The surface that this antibody covered on early nodulin-like protein 16, from Arabidopsis thaliana, was made mostly of loops and short helical turns. A glycine-rich stretch and a tyrosine lay at its heart, with asparagine-rich loops alongside. Every structure and every effect on binding described here came from computation, not from experiment.

The target sequence: KRWTVGDNKFWNPNINYTIWAQDKHFYLDDWLYFVYERNQYNVIEVNETNYISCNPNNPIANWSRGAGRDLVHLNVTRHYYLISGNGGGCYGGMKLAVLVEKPPPPPAAAPNKN

The starting antibody Fv: VH: QVQLQESGPGLVKPSETLSLTCTVSGFSISNYGLHWVRQAPGKGLEWLGVIFFFGNTFYNTPFTSRLTISVDTSKNQFSLKLSSVTAADTAVYYCARLVGGYGDHWGQGTLVTVSS VL: EIVLTQSPDFQSVTPKEKVTITCRASQSVTNSLHWYQQKPDQSPKLLIKHGSTLVSGIPSRFSGSGSGTDFTLTINSLEAEDAATYYCQQNRSVPFTFGQGTKLEIK

Predicted starting complex, target first:
């Protein structure tokens, strides 16, 4: 599944991404899709400490490719912490924490009885 | 319309606590942070600290032991308390609304004089 | 802490001239630098955000350029009402910091 972060508000300051995320379940091999004005912001993955402090230094990964449309592959069952390290965006709320879970097993098919 | 207004006593005695309130209107307080900036007479702007809309605070290094910034969402108010003031704390105090960490709307400022 | 150094501290300028003000950061702030104007007895007013983006309602004679450590505010045809003190401010990291200011006066 591909999730557009922030839905129609996209990746911008002054949006509460914790609220955006709280009613969702993120599973292995889902994608997060970030849309924003290129050259103003970016998408970097940081550890929890730097997520809390909005410290953009020494990120785990830089997911930005320069077009303002970035995809993050959720390929491990763990917390991912994503911020904008540019434009002061994290201080304006451009931060997102998601927990990636294993997908639930498919529903069992009803047995055929006579 | 976005508006911010500082208020509080204009005169504070040395060693006491300076207490200011920033009353806001025209925007949702839960979606914006606020920072406090001061300006001593004839001097430049000095950043004091911030409360982010997600609740965290950060205070400029010289003020970490004396400064408290808080919010009361039911009153649409932000507050500043600066303890143990001296004459060096005489300044105009501004509150400003944050967008991504820069101030897009500012209050008119309030002068606080520290004098015996 | 990121120190912002403006140049010049003071400039006496003639109307219609082009004016440039610089801001140098002690370490890279990427595009997390903003410019404010403060007229006498007034609050600061945001002019330029993210190094170069002109704020809505600000006259087009104002422009900003730069990224990283070196930034410039330009007034292309100075008007009398532009006499003010100009500040740069970074929000790359807390503590946020301001430059010391550049005062422009009209000759």
């Amino acid at each position: 599944k591909r999730w557009t972060v922030g839905d129609n508000k996209f990746w911008n300051p002054n949006i509460n991404y914790t609220i955006w995320a709280q009613d969702k379940h993120f599973y292995l091999d889902d994608w997060l899709y970030f849309v924003y004005e290129r050259n103003q912001y970016n998408v970097i993955e940081v550890n929890e400490t730097n997520y809390i402090s909005c410290n953009p230094n020494n990120p785990i990964a830089n997911w930005s490719r320069g077009a303002g449309r970035d995809l993050v592959h959720l390929n491990v069952t763990r917390h991912y912490y994503l911020i904008s390290g540019n434009g002061g965006g994290c201080y304006g709320g451009m931060k997102l924490a998601v927990l990636v879970e294993k997908p639930p097993p498919p529903p069992a098919a009803a047995p055929n009885k006579n | 319309q976005v508006q911010l207004q500082e208020s509080g006593p204009g005169l504070v005695k040395p060693s006491e606590t300076l207490s200011l309130t920033c009353t806001v209107s025209g925007f949702s307080i839960s979606n914006y942070g606020l920072h406090w900036v001061r300006q001593a007479p004839g001097k430049g702007l000095e950043w004091l600290g911030v409360i982010f809309f997600f609740g965290n605070t950060f205070y400029n290094t010289p003020f970490t032991s004396r400064l408290t910034i808080s919010v009361d969402t039911s009153k649409n108010q932000f507050s500043l308390k600066l303890s143990s003031v001296t004459a060096a704390d005489t300044a105009v105090y501004y509150c400003a609304r944050l967008v991504g960490g820069y101030g897009d709307h500012w209050g008119q400022g309030t002068l606080v004089t520290v004098s015996s | 802490e990121i120190v912002l150094t403006q140049s010049p501290d003071f400039q006496s300028v003639t109307p219609k001239e082009k004016v440039t003000i610089t801001c140098r950061a002690s370490q890279s702030v990427t595009n997390s630098l903003h410019w404010y104007q403060q007229k006498p007895d007034q609050s600061p007013k945001l002019l330029i955000k993210h190094g170069s983006t002109l704020v809505s309602g600000i006259p087009s004679r104002f422009s900003g350029s730069g990224s990283g450590t070196d930034f410039t505010l330009t007034i292309n045809s100075l008007e009398a009402e532009d006499a003010a003190t100009y500040y740069c401010q970074q929000n790359r990291s807390v503590p946020f910091t301001f430059g010391q200011g550049t005062k422009l006066e009209i000759k």

Binder residues carry HC or LC, for heavy or light chain, and residues without a prefix belong to the target. Numbering runs sequentially along each chain rather than following an antibody scheme. Each candidate was compared with the baseline, the best design up to that point.

## Candidate 1: LC T30→V

We began in CDR-L1, where LC T30 hydrogen-bonded to the target's N86. Valine was predicted to be tolerated, with no real change, so the baseline stood. Similar in shape but lacking the hydroxyl, it only brushed N86, which suggested that this bond was dispensable.

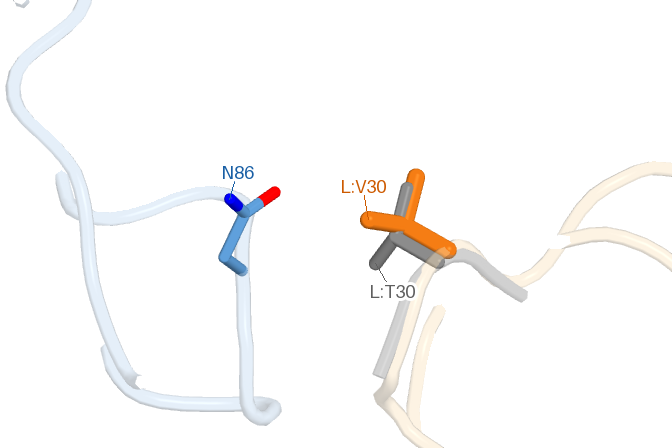
LC T30→V beside N86, with the old side chain gray, the new one orange and target residues blue. Each close-up shows one of several predicted models, with close polar atoms joined by dashes; a bond that most other predictions lack is treated as absent in the text.

## Candidate 2: HC G101→E

In CDR-H3, HC G101 lay lightly against G88, Y91 and G92. The calculation disfavored glutamate here. It pressed against G87 and G88 and hydrogen-bonded to the G88 backbone, but heavy-chain contacts with N14 and N16 were lost. Making room for a side chain probably shifted the binder.

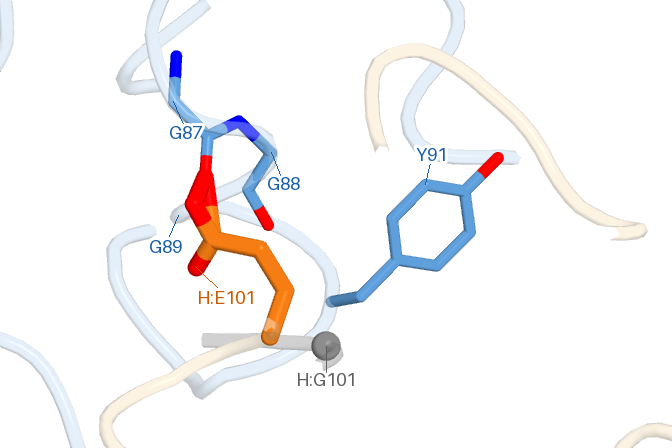
HC G101→E with target G87, G88, G89 and Y91.

## Candidate 3: LC F96→V

LC F96, in CDR-L3, rested against Y91. The valine candidate was expected to be a far weaker binder. It could not be placed reliably on the target, so its contacts were unknown, but a short branched side chain plausibly left the tyrosine without support.

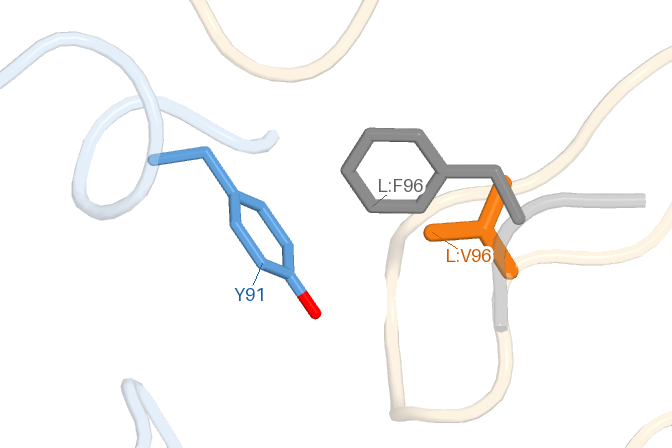
LC F96→V with target Y91.

## Candidate 4: LC R92→K

In the same loop, LC R92 lay against P56 and hydrogen-bonded to the backbone of G85. Lysine was computed to be unfavorable. It kept the positive charge and the bond but lost the packing with P56, hinting that arginine's broad, flat end mattered beyond its charge.

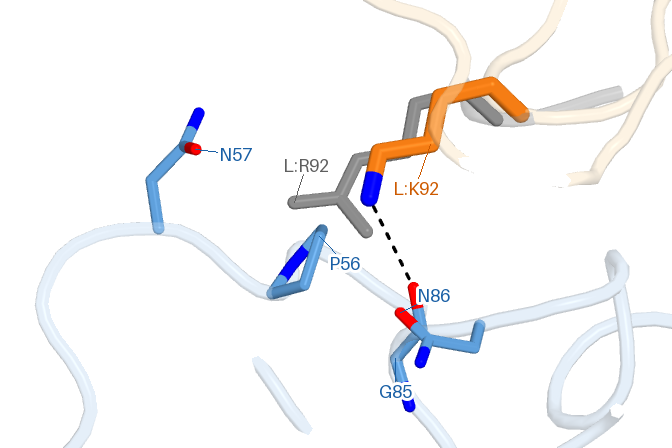
LC R92→K with target P56, N57, G85 and N86.

## Candidate 5: HC G101→N

This mutation returned to HC G101 and its faint contacts with G88, Y91 and G92. Asparagine was predicted to be severely damaging. No dependable binding arrangement emerged. Taken with the glutamate result, this suggested that the loop needed glycine's small size or backbone freedom.

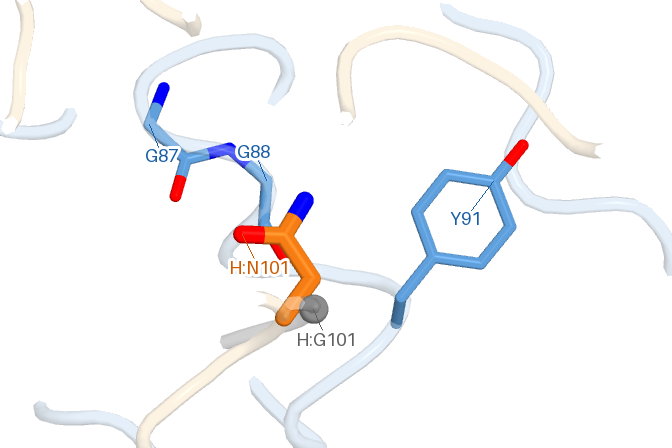
HC G101→N with target G87, G88 and Y91.

## Candidate 6: LC R92→V

Valine next replaced LC R92, the partner of P56 and G85. The mutation was expected to hurt. Valine reached neither partner and merely grazed Y91, while heavy-chain contacts with N14, G93 and K95 also dropped away. It was probably too short to span the gap.

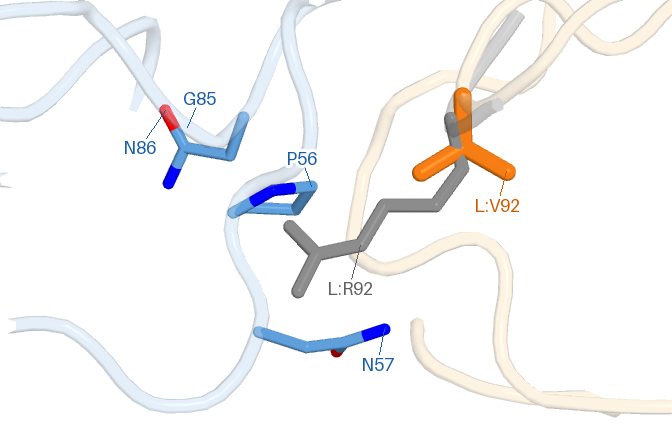
LC R92→V with target P56, N57, G85 and N86.

## Candidate 7: HC G100→N

HC G100, in CDR-H3, skimmed P13, N14 and the glycines G87, G88, G89 and G92. Asparagine was disfavored by the calculation. It packed against G88, and contacts appeared elsewhere with I52, S53 and Y91, but hydrogen bonds to N14 and N39 and packing with N16 disappeared. The extra bulk seemed to reseat the binder less comfortably.

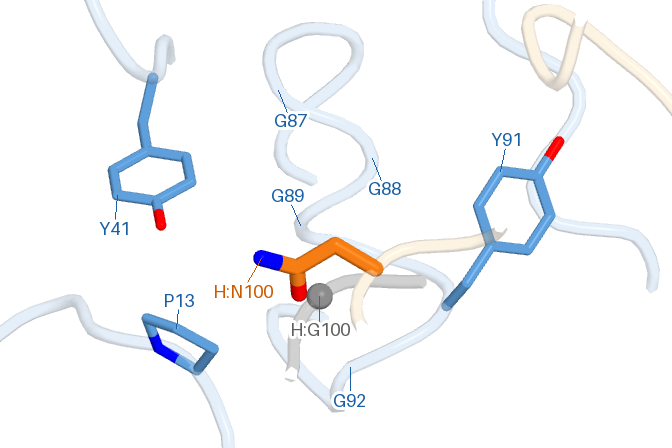
HC G100→N with target P13, Y41, G87, G88, G89, Y91 and G92.

## Candidate 8: LC S93→M

The baseline was still the starting design, in which LC S93 of CDR-L3 hardly reached Y91. Methionine was predicted to be slightly advantageous and was carried forward. It made glancing contact with N55, P56 and N57 as well as Y91, so its length may have covered a little more surface.

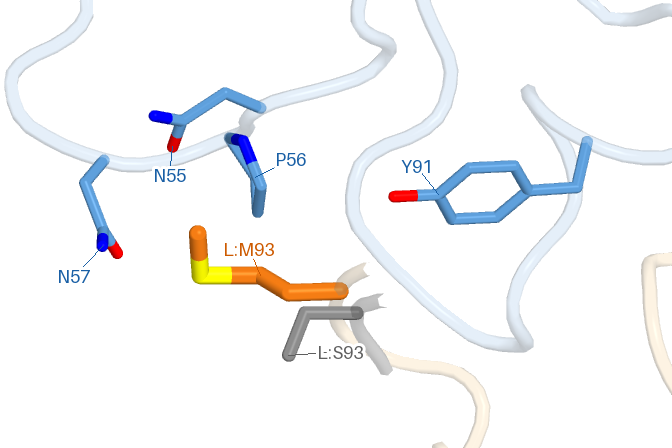
LC S93→M with target N55, P56, N57 and Y91.

## Candidate 9: HC F52→M

Over in CDR-H2, HC F52 packed against Y91. With methionine there, the candidate was expected to be a stronger binder, and it became the baseline. Methionine kept the contact, and HC F58 now met Y91 too. A flexible chain may have let the neighbors close around the tyrosine better than a rigid ring had.

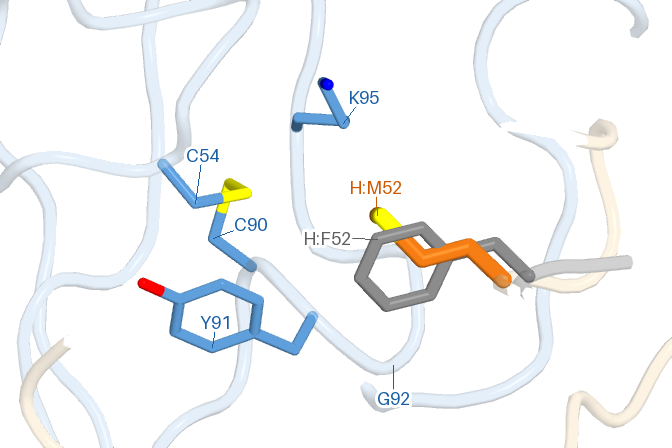
HC F52→M with target C54, C90, Y91, G92 and K95.

## Candidate 10: HC M52→E

That methionine, HC M52, lying against Y91, was then exchanged for glutamate. The computed effect was neutral, and methionine stayed. Glutamate also packed against Y91, while LC M93 gained contact with N55. An unbranched, flexible shape apparently mattered more here than charge.

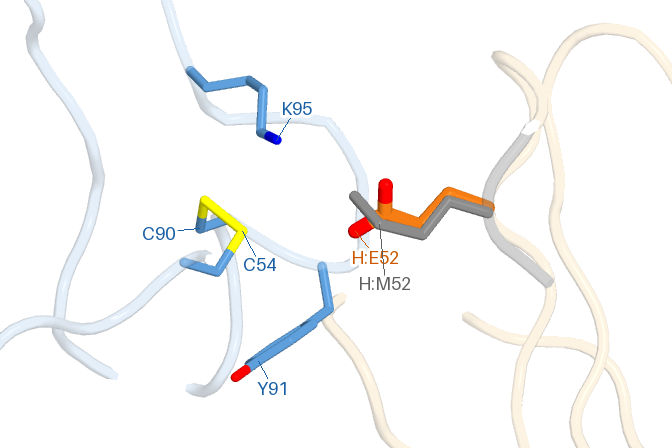
HC M52→E with target C54, C90, Y91 and K95.

## Candidate 11: LC R92→I

In this baseline, LC R92 touched P56 and hydrogen-bonded to both N86 and the G85 backbone. Isoleucine was expected to hurt slightly, so arginine remained. Isoleucine preserved the P56 packing but could not make those bonds, and other contacts shifted. Its milder penalty suggested that covering the proline was useful, although lysine and valine had faced an earlier baseline.

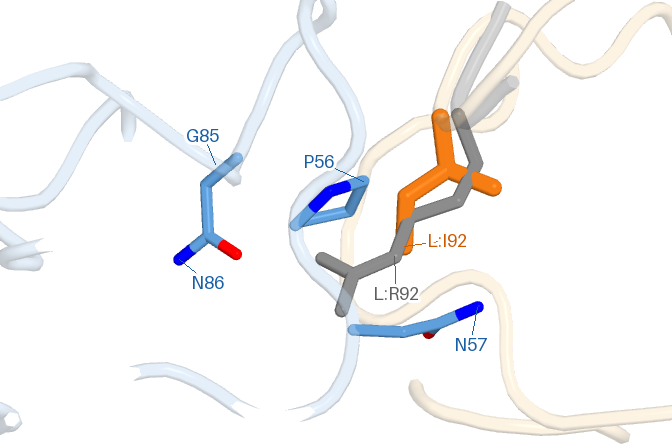
LC R92→I with target P56, N57, G85 and N86.

## Candidate 12: HC F58→K

HC F58, in CDR-H2, leaned on S53 and Y91. Lysine was predicted to be tolerated, without benefit, and the baseline held. It only brushed S53, while HC F53 gained contacts with I15 and G92 and LC T53 bonded to Q40. Those gains may have offset the losses, or the ring may have contributed little.

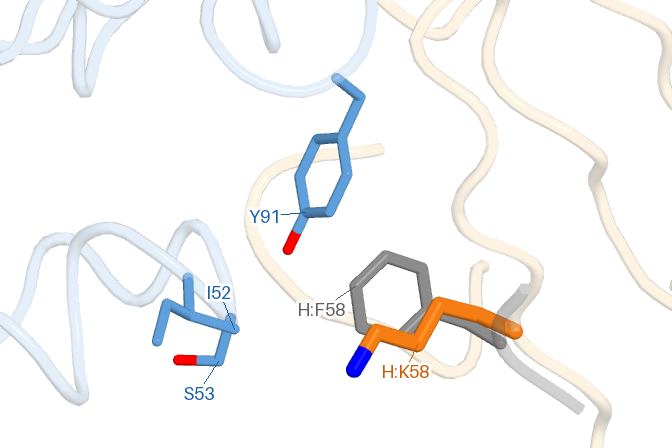
HC F58→K with target I52, S53 and Y91.

## Candidate 13: LC N91→D

Back in CDR-L3, LC N91 sat just within reach of G87, G88 and Y91. The calculation favored aspartate, which joined the baseline. It packed against G88, and backbone-to-backbone hydrogen bonds formed between HC G100 and G92 and between HC G101 and G88, although LC S32 lost its packing with G87. This light-chain mutation seemed to help CDR-H3 settle against the target's glycines.

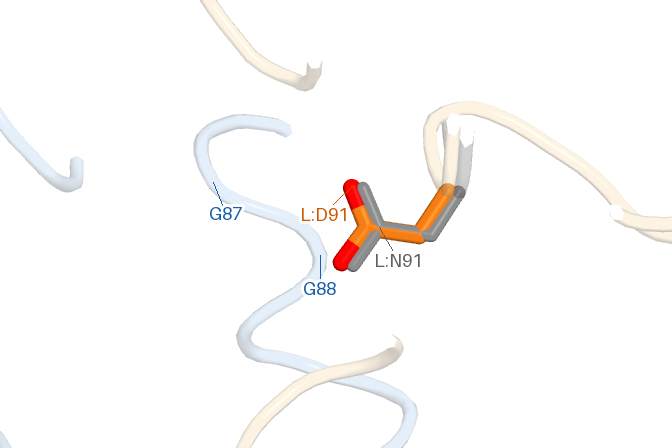
LC N91→D with target G87 and G88.

## Candidate 14: LC D91→S

Serine then took the place of LC D91, which had rested on G88. Predicted binding was about the same, and aspartate was retained. Serine touched G87, G88 and Y91 only lightly. The bond from HC G100 to G92 was lost, but LC S32 regained its packing with G87. A negative charge therefore seemed unnecessary, and the contacts did not fully explain why asparagine had fared less well.

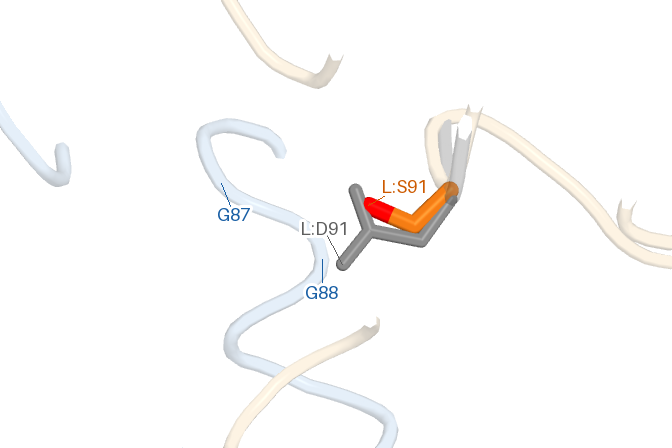
LC D91→S with target G87 and G88.

## Candidate 15: HC F53→H

HC F53, in CDR-H2, lay across N14, N16 and G93. Histidine was computed to make little difference, leaving the baseline unchanged. It kept N16 and G93 and hydrogen-bonded to the G92 backbone, but no longer packed against N14, which also lost its bond to HC N31. The new polar contacts may have balanced those losses.

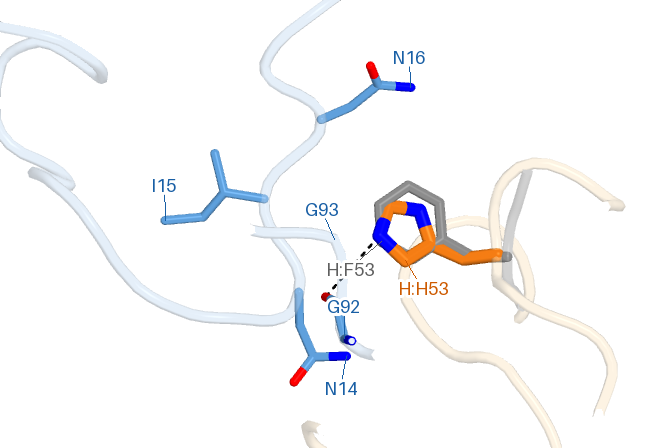
HC F53→H with target N14, I15, N16, G92 and G93.

## The best design and its lessons

The best design was candidate 13, which combined HC F52→M, LC N91→D and LC S93→M. It was expected to be a far stronger binder than the start, and its interface was modelled with confidence.

Its sequence: VH: QVQLQESGPGLVKPSETLSLTCTVSGFSISNYGLHWVRQAPGKGLEWLGVIMFFGNTFYNTPFTSRLTISVDTSKNQFSLKLSSVTAADTAVYYCARLVGGYGDHWGQGTLVTVSS VL: EIVLTQSPDFQSVTPKEKVTITCRASQSVTNSLHWYQQKPDQSPKLLIKHGSTLVSGIPSRFSGSGSGTDFTLTINSLEAEDAATYYCQQDRMVPFTFGQGTKLEIK

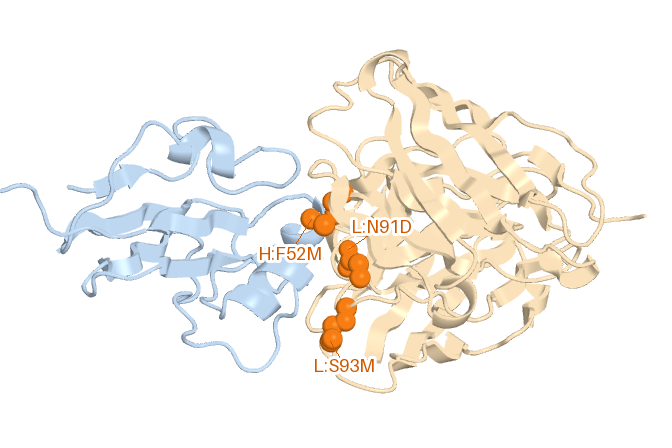
The whole final complex, with the target pale blue, the binder pale orange and the side chains that differ from the start as orange spheres.

So what did this target want? Around Y91, the predictions favored a close-fitting cradle, with an aromatic ring at LC F96 and a flexible chain, methionine or glutamate, at HC 52. LC V94 and HC F58 completed it, though the latter was replaceable.

Along the glycine-rich stretch, they favored close approach to the target's backbone, with glycine at HC 100 and HC 101 and aspartate or serine at LC 91. LC N31, LC S32 and LC H50 added hydrogen bonds there but were never varied. Beside P56 and G85, arginine was preferred at LC 92, where it supplied both packing and hydrogen bonding, with slight help from methionine at LC 93. There was more latitude at LC 30, which accepted valine, and at HC 53, which accepted histidine.

The changes to avoid, by these predictions, were replacing LC R92, adding side chains to the CDR-H3 glycines, especially HC G101, and shrinking LC F96.